User: The target is an isochorismatase-like domain-containing protein from Alphaproteobacteria.

Target sequence: MPNANETAMIVIDVQNGILPAGDGPRNVAAAKALDGVVARLADLQARARAAGATLIHVQHDAADDHRLAKGTPGWEIRRELTPQPGELVVHKTTCDSFLETGLKQALLDGGIRHVIIGGCMTPFCIDTSVRSAIAHGFDVTLVGDGHTTCDMGDLTFEQIIDHHNIVLGWFGTAQNKVTVKKAADAL

Starting minibinder: MVEIKEGNTYDEFVADAEAQERKDLAEAAKIKSKKERKAAEKKAERDSRRSQTAAFEKHFRGVI

The predicted pose of the binder on its target:
């Protein structure tokens, strides 16, 4: 495990409006899966804080007519993952948590070399931000049971999660690699 | 292409797709043949997933 003082835990876009509202069986299943991810990320955040790692929260700001529109209930970070005083909240408008944000500079200023990533959604902001973190020179631990999505086309969210854990676990360069770990093992 | 007007929000499209799914499942339940009923139920579920994916694409493309 890298030194805690060189580690940041980044939770991406776990906001009240991140998944579709709905009462059909698949949307209920996706919401239940998100509740599990939230519980595991909250526990991991607590352990990261106790170890002296840096906590960062990424929050997506959408336009006024969107369910993630800034200032709406859907835009608010899930209560269980509420940023504590002194923890950075990075606001973004694209899938890439680094693009046109202060994230890279904040990580560099903190002496961070390793990032632990979880959140939503697996095939969008998680996929993009994991790959971007590698490209910017950070080692990544992807929390394999710490990200989720909704069904997409003929793919279930379970299949999408499994696929991404496999392919992102192979991602990297000679200098920086992605490692996939369960939340219980990520710290 | 979804116009952002009344009745066009992502959540409203999802609700419409789920309502249509309930109707399709109710029609499937009337089918006496178990094999044909199961096929109709799977079609209803698949149609709903595809509708909801189209709604997601229209409302989230270029946003996230």
């Amino acid at each position: 495990m890298p030194n805690a003082n060189e580690t940041a835990m980044i939770v991406i876009d776990v906001q009240n409006g991140i998944l579709p509202a709905g009462d059909g069986p698949r949307n209920v299943a996706a919401a239940k899966a998100l509740d599990g991810v939230v519980a595991r990320l909250a526990d991991l955040q607590a352990r990261a804080r106790a170890a002296g790692a840096t906590l960062i929260h990424v929050q997506h700001d959408a336009a006024d007519d969107h369910r993630l529109a800034k200032g709406t209930p859907g835009w608010e970070i899930r209560r269980e993952l509420t940023p504590q005083p002194g923890e950075l909240v990075v606001h973004k408008t694209t899938c890439d948590s680094f693009l046109e944000t202060g994230l890279k500079q904040a990580l560099l200023d903190g002496g961070i070399r390793h990032v632990i990533i979880g959140g939503c959604m697996t095939p969008f902001c998680i996929d993009t931000s994991v790959r971007s973190a590698i490209a910017h020179g950070f080692d990544v631990t992807l929390v394999g049971d710490g990200h989720t999505t909704c069904d997409m086309g003929d793919l279930t969210f379970e299949q999408i999660i499994d696929h991404h854990n496999i392919v992102l676990g192979w991602f990297g360069t000679a200098q920086n690699k992605v490692t996939v770990k369960k939340a219980a093992d990520a710290l | 292409m979804v116009e952002i007007k009344e009745g066009n929000t992502y959540d409203e499209f999802v609700a419409d797709a789920e309502a249509q799914e309930r109707k399709d499942l109710a029609e499937a339940a009337k089918i006496k043949s178990k094999k044909e009923r199961k096929a109709a139920e799977k079609k209803a579920e698949r149609d709903s997933r595809r509708s909801q994916t189209a709604a997601f694409e229209k409302h989230f493309r270029g946003v996230i």

Reply: Every structure and binding outcome here is computed rather than measured.

User: Do phenylalanine in place of the binder's Tyr10 and tryptophan in place of its Phe60 bring about stronger binding?

Reply: Yes, stronger binding is predicted, and this design becomes the parent for the next round. Position 10, in the first helix, still rests on the target's Pro20 and Arg67. In the second helix, Phe60 lay against the target's His66 and Arg67, while Trp60 meets His66, Ile18, Leu68 and Met121. The larger ring plausibly covers more hydrophobic surface, but this round cannot separate the swaps.

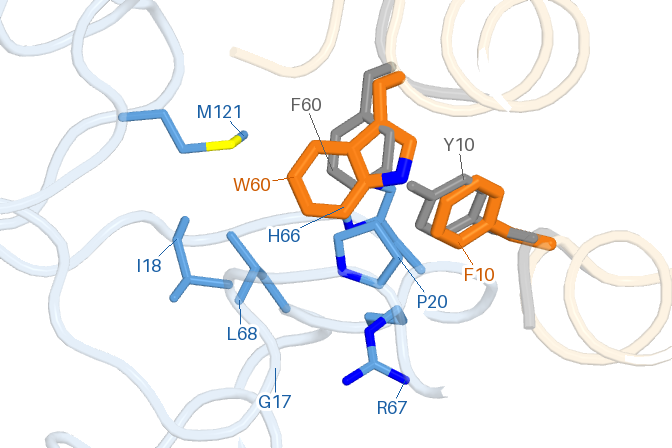
Phe10 and Trp60 near the target's Ile18, Pro20, His66, Arg67, Leu68 and Met121, with old side chains gray, new ones orange and target residues blue. The close-ups each come from a single predicted structure, whose polar contacts are dashed; a bond that most other predictions lack is treated as absent in the text.

User: Would glutamine in place of Glu18 make the binder better?

Reply: Probably, yes; predicted binding improves, and the swap joins the parent. In the first helix, Glu18 hydrogen-bonded to the target's Asp23 and Gly24 backbone but put a negative charge beside Asp23. Neutral Gln18 bonds to the target's Ala21 backbone instead and keeps the bond to Asn27, likely relieving repulsion. The binder's Glu45 also gains a salt bridge with the target's Arg26.

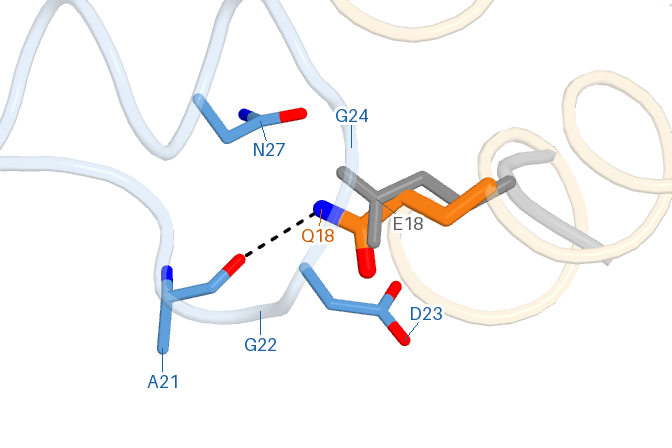
Glutamine in place of Glu18, near the target's Ala21, Asp23, Gly24 and Asn27.

User: Does the variant with leucine in place of Ile64 bind less well than the parent?

Reply: No, about as well in the prediction, so the parent stays. This last binder residue still touches the target's His60 and Phe124, trading Cys95 for Cys125. Either hydrophobic shape seems to fit.

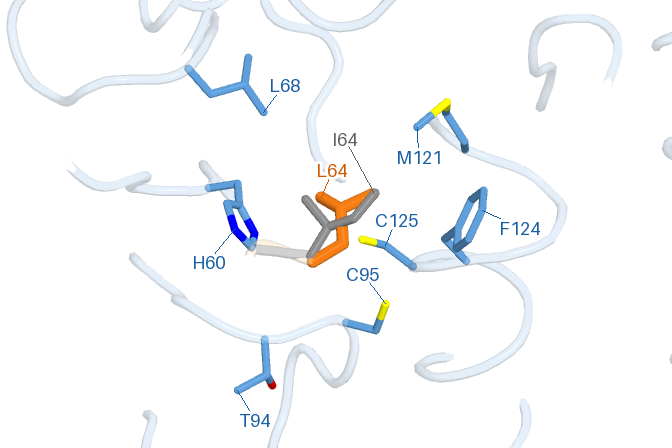
Leucine in place of Ile64, near the target's His60, Cys95, Phe124 and Cys125.

User: Do glutamate in place of the binder's Gln18 and glutamate in place of its Asp24 impair binding?

Reply: Yes, predicted binding is impaired, and both are dropped. Glu18 again sits near the target's negative Asp23, and the binder's Glu45 loses the target's Arg26. Binder position 24 makes no lasting contact either way, so suspicion falls on Glu18, though it is not tested alone here.

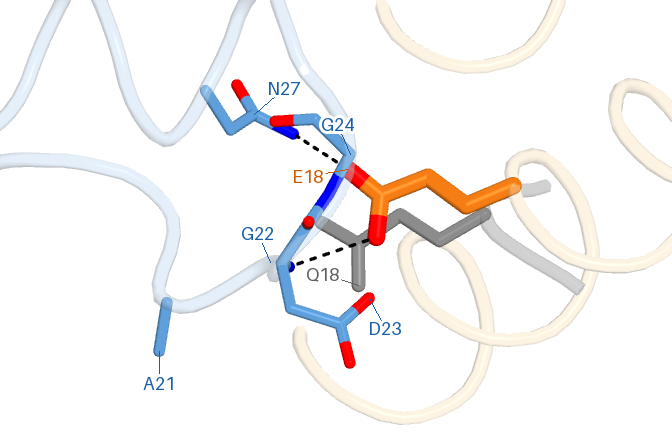
Glutamate in place of Gln18, near the target's Ala21, Asp23 and Asn27.

User: In which direction does glutamine in place of Arg49 push binding?

Reply: Downward, by prediction, so Arg49 stays. From the second helix, it forms a salt bridge with the target's Asp151 and a hydrogen bond to the Gly153 backbone. Gln49 gives up both and bonds to the target's Asn27, while the binder's Glu45 loses its salt bridge. A neutral amide apparently serves this acidic loop less well.

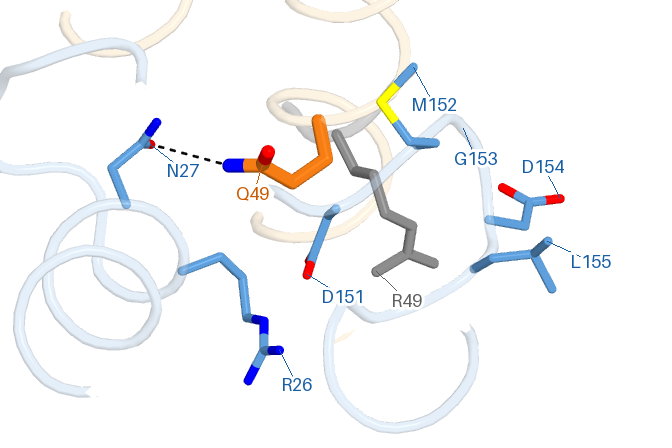
Glutamine in place of Arg49, near the target's Arg26, Asn27, Asp151 and Gly153.

User: What would you expect histidine in place of Trp60 to do to binding, if anything?

Reply: Probably weaken it greatly, so it is rejected. Trp60 spans the target's Ile18, His66, Arg67, Leu68 and Met121, whereas the histidine variant cannot be placed reliably on the target. A smaller, more polar ring presumably covers this patch poorly.

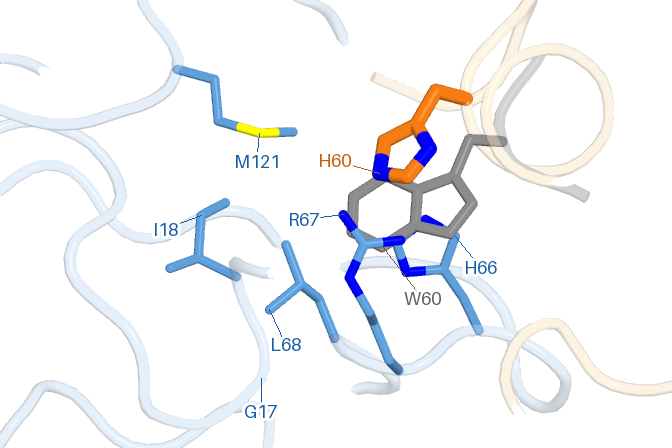
Histidine in place of Trp60, with the target's Ile18, His66, Leu68 and Met121.

User: Does glutamate in place of Gln52 bring about stronger binding?

Reply: No, predicted binding weakens sharply, and the parent stands. Gln52, in the second helix, hydrogen-bonds to the target's Asn27, but no trustworthy complex emerges with glutamate. The shapes are similar, so the added charge or the lost hydrogen-bond donor may be responsible.

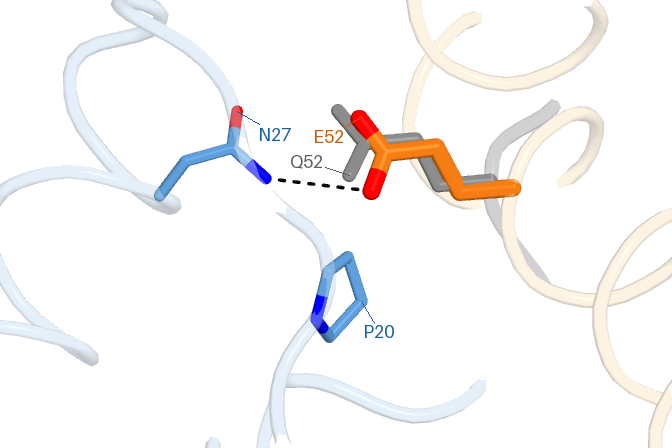
Glutamate in place of Gln52, with the target's Pro20 and Asn27.

User: Would glutamate in place of Val63 make the binder better?

Reply: Probably not; it looks far worse in the prediction and is discarded. In the binder's tail, Val63 leans on the target's His66 and bonds to His60 through its backbone. The variant's placement is uncertain. Glutamate could make the same backbone bond, so the trouble may be a charge where nonpolar packing is needed.

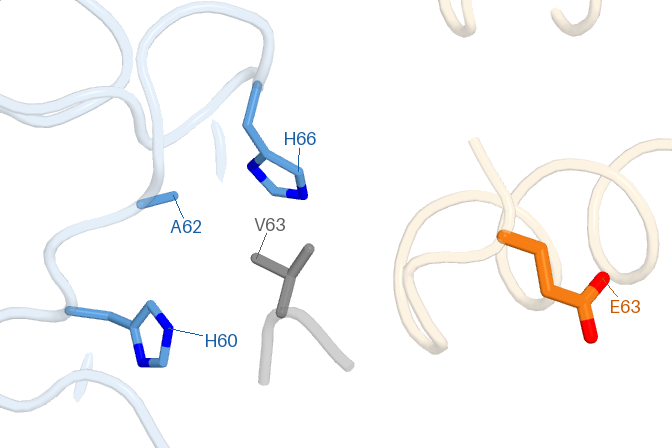
Glutamate in place of Val63, laid onto the parent's pose near the target's His60, Ala62 and His66.

User: Does the variant with proline in place of Glu21 bind less well?

Reply: Yes, far less well by prediction, so it is set aside. Glu21 only grazes the target's Gly24 and Pro25, yet the variant has no dependable bound arrangement. Proline lacks the backbone NH a helix needs and may distort the binder's first helix.

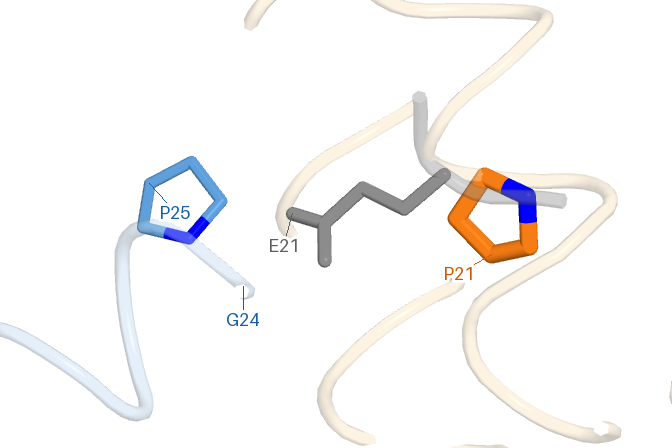
Proline in place of Glu21, laid onto the parent's pose near the target's Gly24 and Pro25.

User: Does asparagine in place of Phe13 impair binding?

Reply: No, it improves predicted binding and joins the parent. Neither residue at this first-helix position keeps contact with the target, so the contacts do not explain the gain.

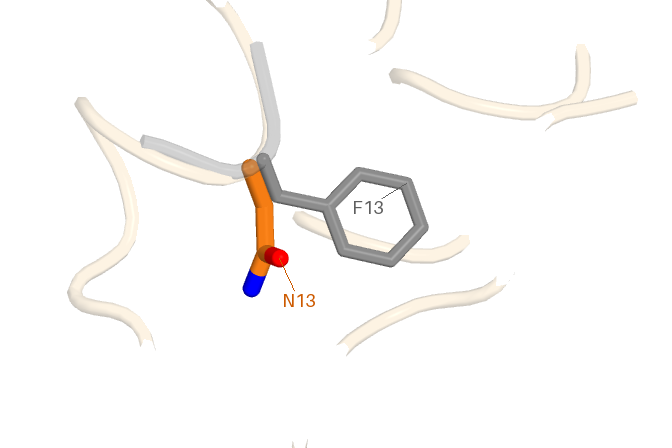
Asparagine in place of Phe13, with no target residue close enough to draw.

User: In which direction does glutamate in place of Gln18, on its own, push binding?

Reply: Downward in the prediction, so Gln18 stays. Glutamate keeps the bond to the target's Asn27 and trades the Ala21 backbone for that of Asp23 and Gly24. The binder's Glu45 again loses its salt bridge. This single swap supports the inference that a negative charge beside the target's Asp23 is costly.

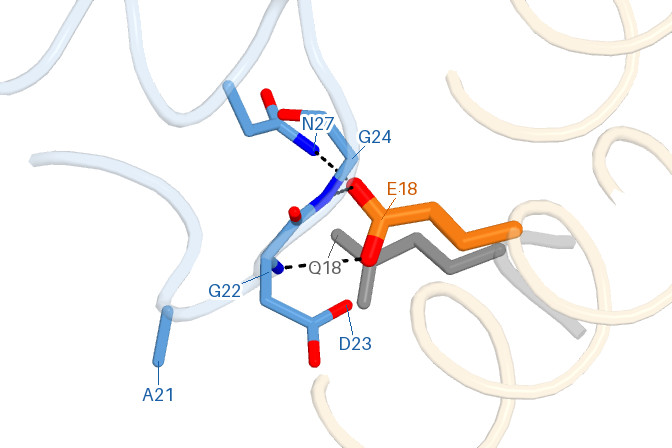
Glutamate in place of Gln18, near the target's Ala21, Asp23, Gly24 and Asn27.

User: What would you expect valine in place of Trp60 to do to binding?

Reply: Probably weaken it severely, so Trp60 remains. No reliable complex is predicted. Valine is hydrophobic but presumably too short to bridge the target's Ile18, His66, Leu68 and Met121. Taken with histidine, this suggests the site needs both bulk and nonpolar surface.

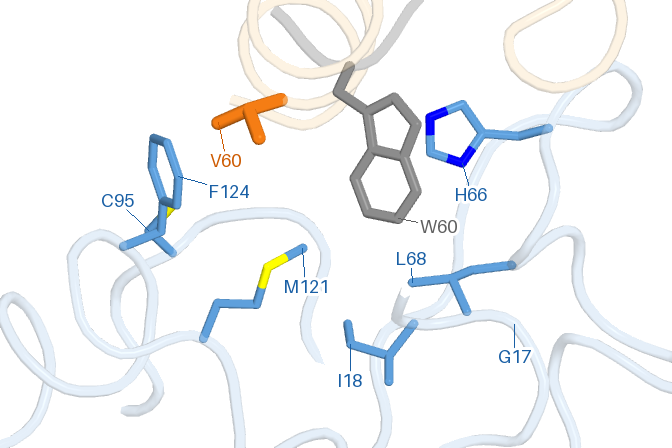
Valine in place of Trp60, with the target's Ile18, His66, Leu68 and Met121.

User: Does aspartate in place of Glu21 bring about stronger binding?

Reply: No; predicted binding roughly matches the parent, which is kept. Asp21 just brushes the target's Pro25, and the binder's Glu45 loses its salt bridge without evident cost. This tolerance fits the idea that proline's problem lies in the backbone.

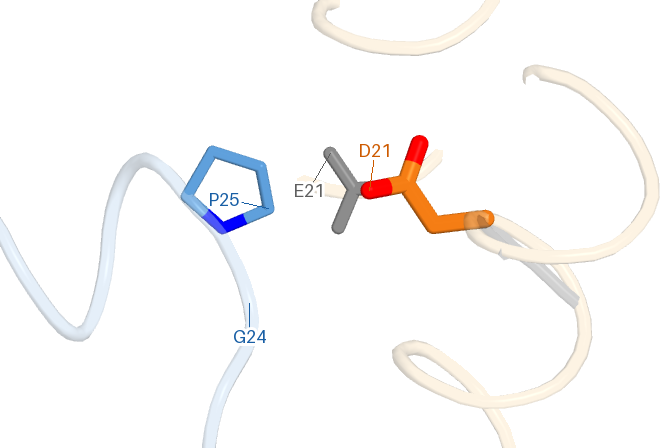
Aspartate in place of Glu21, near the target's Gly24 and Pro25.

User: Would tryptophan in place of Phe10 and glutamine in place of Arg50 make the binder better?

Reply: Probably not; predicted binding is worse, and neither is kept. Trp10 adds the target's Leu19 to its contacts with Pro20 and Arg67. In the second helix, Gln50 replaces a salt bridge to the target's Asp154 with a hydrogen bond and touches Gly153. The lost charge pair could explain the drop, but so could the bulkier ring.

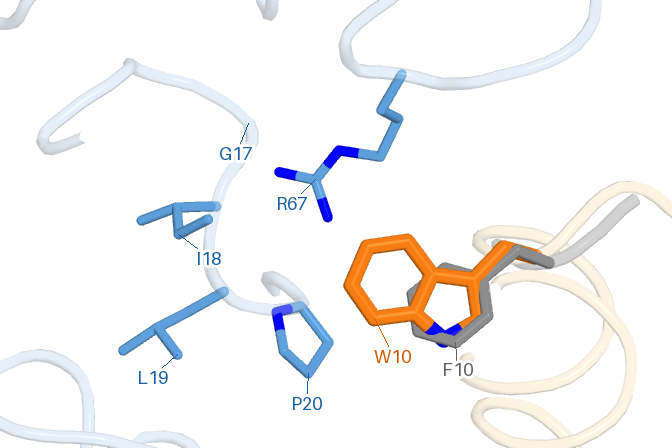
Tryptophan in place of Phe10, near the target's Leu19, Pro20 and Arg67.

User: Does the variant with threonine in place of Arg22 and arginine in place of Gln52 bind less well?

Reply: Yes, far less well by prediction, so the parent stays. Thr22, in the first helix, loses the salt bridge to the target's Asp23. Arg52 trades the bond to the target's Asn27 for a salt bridge with Asp151, but presses against the positive Arg26. Either swap could contribute.

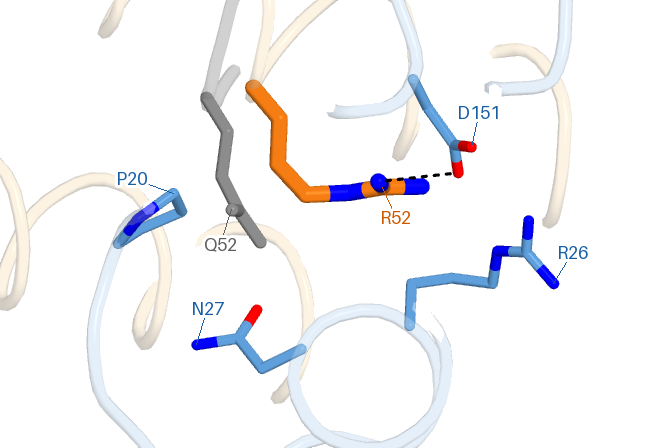
Arginine in place of Gln52, near the target's Arg26, Asn27 and Asp151.

User: Does isoleucine in place of Val14 impair binding?

Reply: No; predicted binding is left essentially intact, and the parent is unchanged. Both side chains reach from the first helix to the target's Pro20, and the extra carbon finds no new partner.

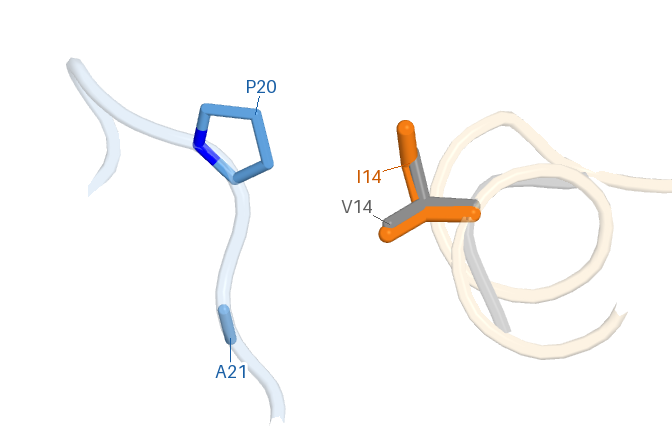
Isoleucine in place of Val14, near the target's Pro20 and Ala21.

User: In which direction does tyrosine in place of Phe10 push binding?

Reply: Nowhere; predicted binding stays about level, and Phe10 is kept. Both rings lie on the target's Pro20 and Arg67, so the hydroxyl seems unimportant. That points to Trp60 as the likelier source of the first round's gain.

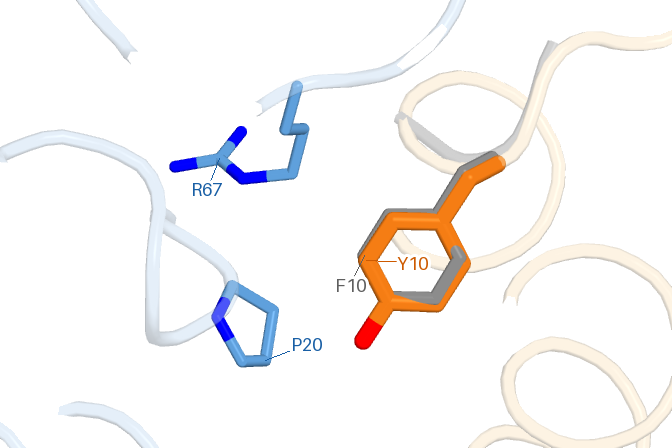
Tyrosine in place of Phe10, near the target's Pro20 and Arg67.

User: What would you expect arginine in place of Gln52, on its own, to do to binding?

Reply: Probably weaken it greatly, so it is dropped. Arg52 again reaches the target's Asp151 and Arg26 but loses Asn27, while the binder's Gln18 loses the target's Ala21 and Gly22. This swap is thus enough for a large predicted loss, despite its new salt bridge. Since glutamate also fares badly, the site seems to favor a neutral amide.

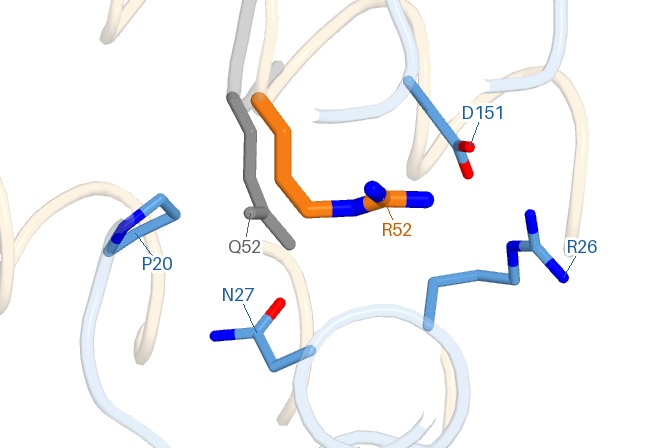
Arginine in place of Gln52, near the target's Pro20, Arg26, Asn27 and Asp151.

User: Which design is best overall, and what does this target want?

Reply: The best carries Phe10, Asn13, Gln18 and Trp60. It is predicted to bind far better than the start, with a confidently modelled interface.

Final sequence: MVEIKEGNTFDENVADAQAQERKDLAEAAKIKSKKERKAAEKKAERDSRRSQTAAFEKHWRGVI

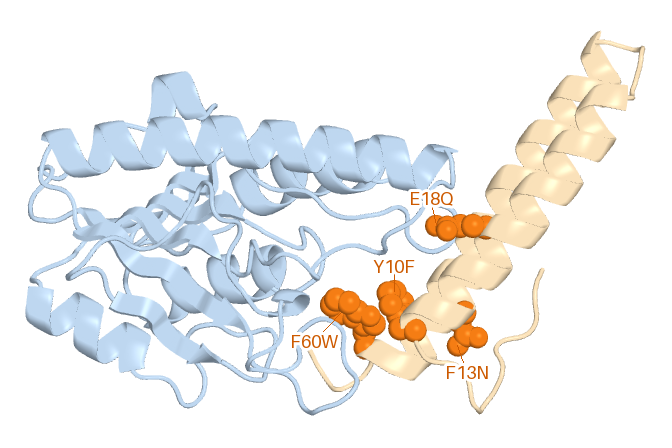
The final complex, with the target pale blue, the binder pale orange and side chains that differ from the start as orange spheres.

The predictions favor a large hydrophobic ring at binder position 60, best supplied by tryptophan, over the target's Ile18, His66, Leu68 and Met121. Nonpolar packing continues through the binder's Phe56, never varied, its Val63, and isoleucine or leucine at 64. The target's Pro20 accepts phenylalanine or tyrosine at binder position 10 and valine or isoleucine at 14.

They also favor glutamines at binder positions 18 and 52, both bonded to the target's Asn27, and arginine at 49 facing the target's Asp151. The binder's Arg22 and Arg50 pair with the target's Asp23 and Asp154, though neither is tested alone. Asparagine at binder position 13 helps for reasons that remain unclear.

In the binder, the predictions argue against glutamate at 18 or 63, either charge at 52, glutamine at 49, histidine or valine at 60, and proline within the first helix at 21.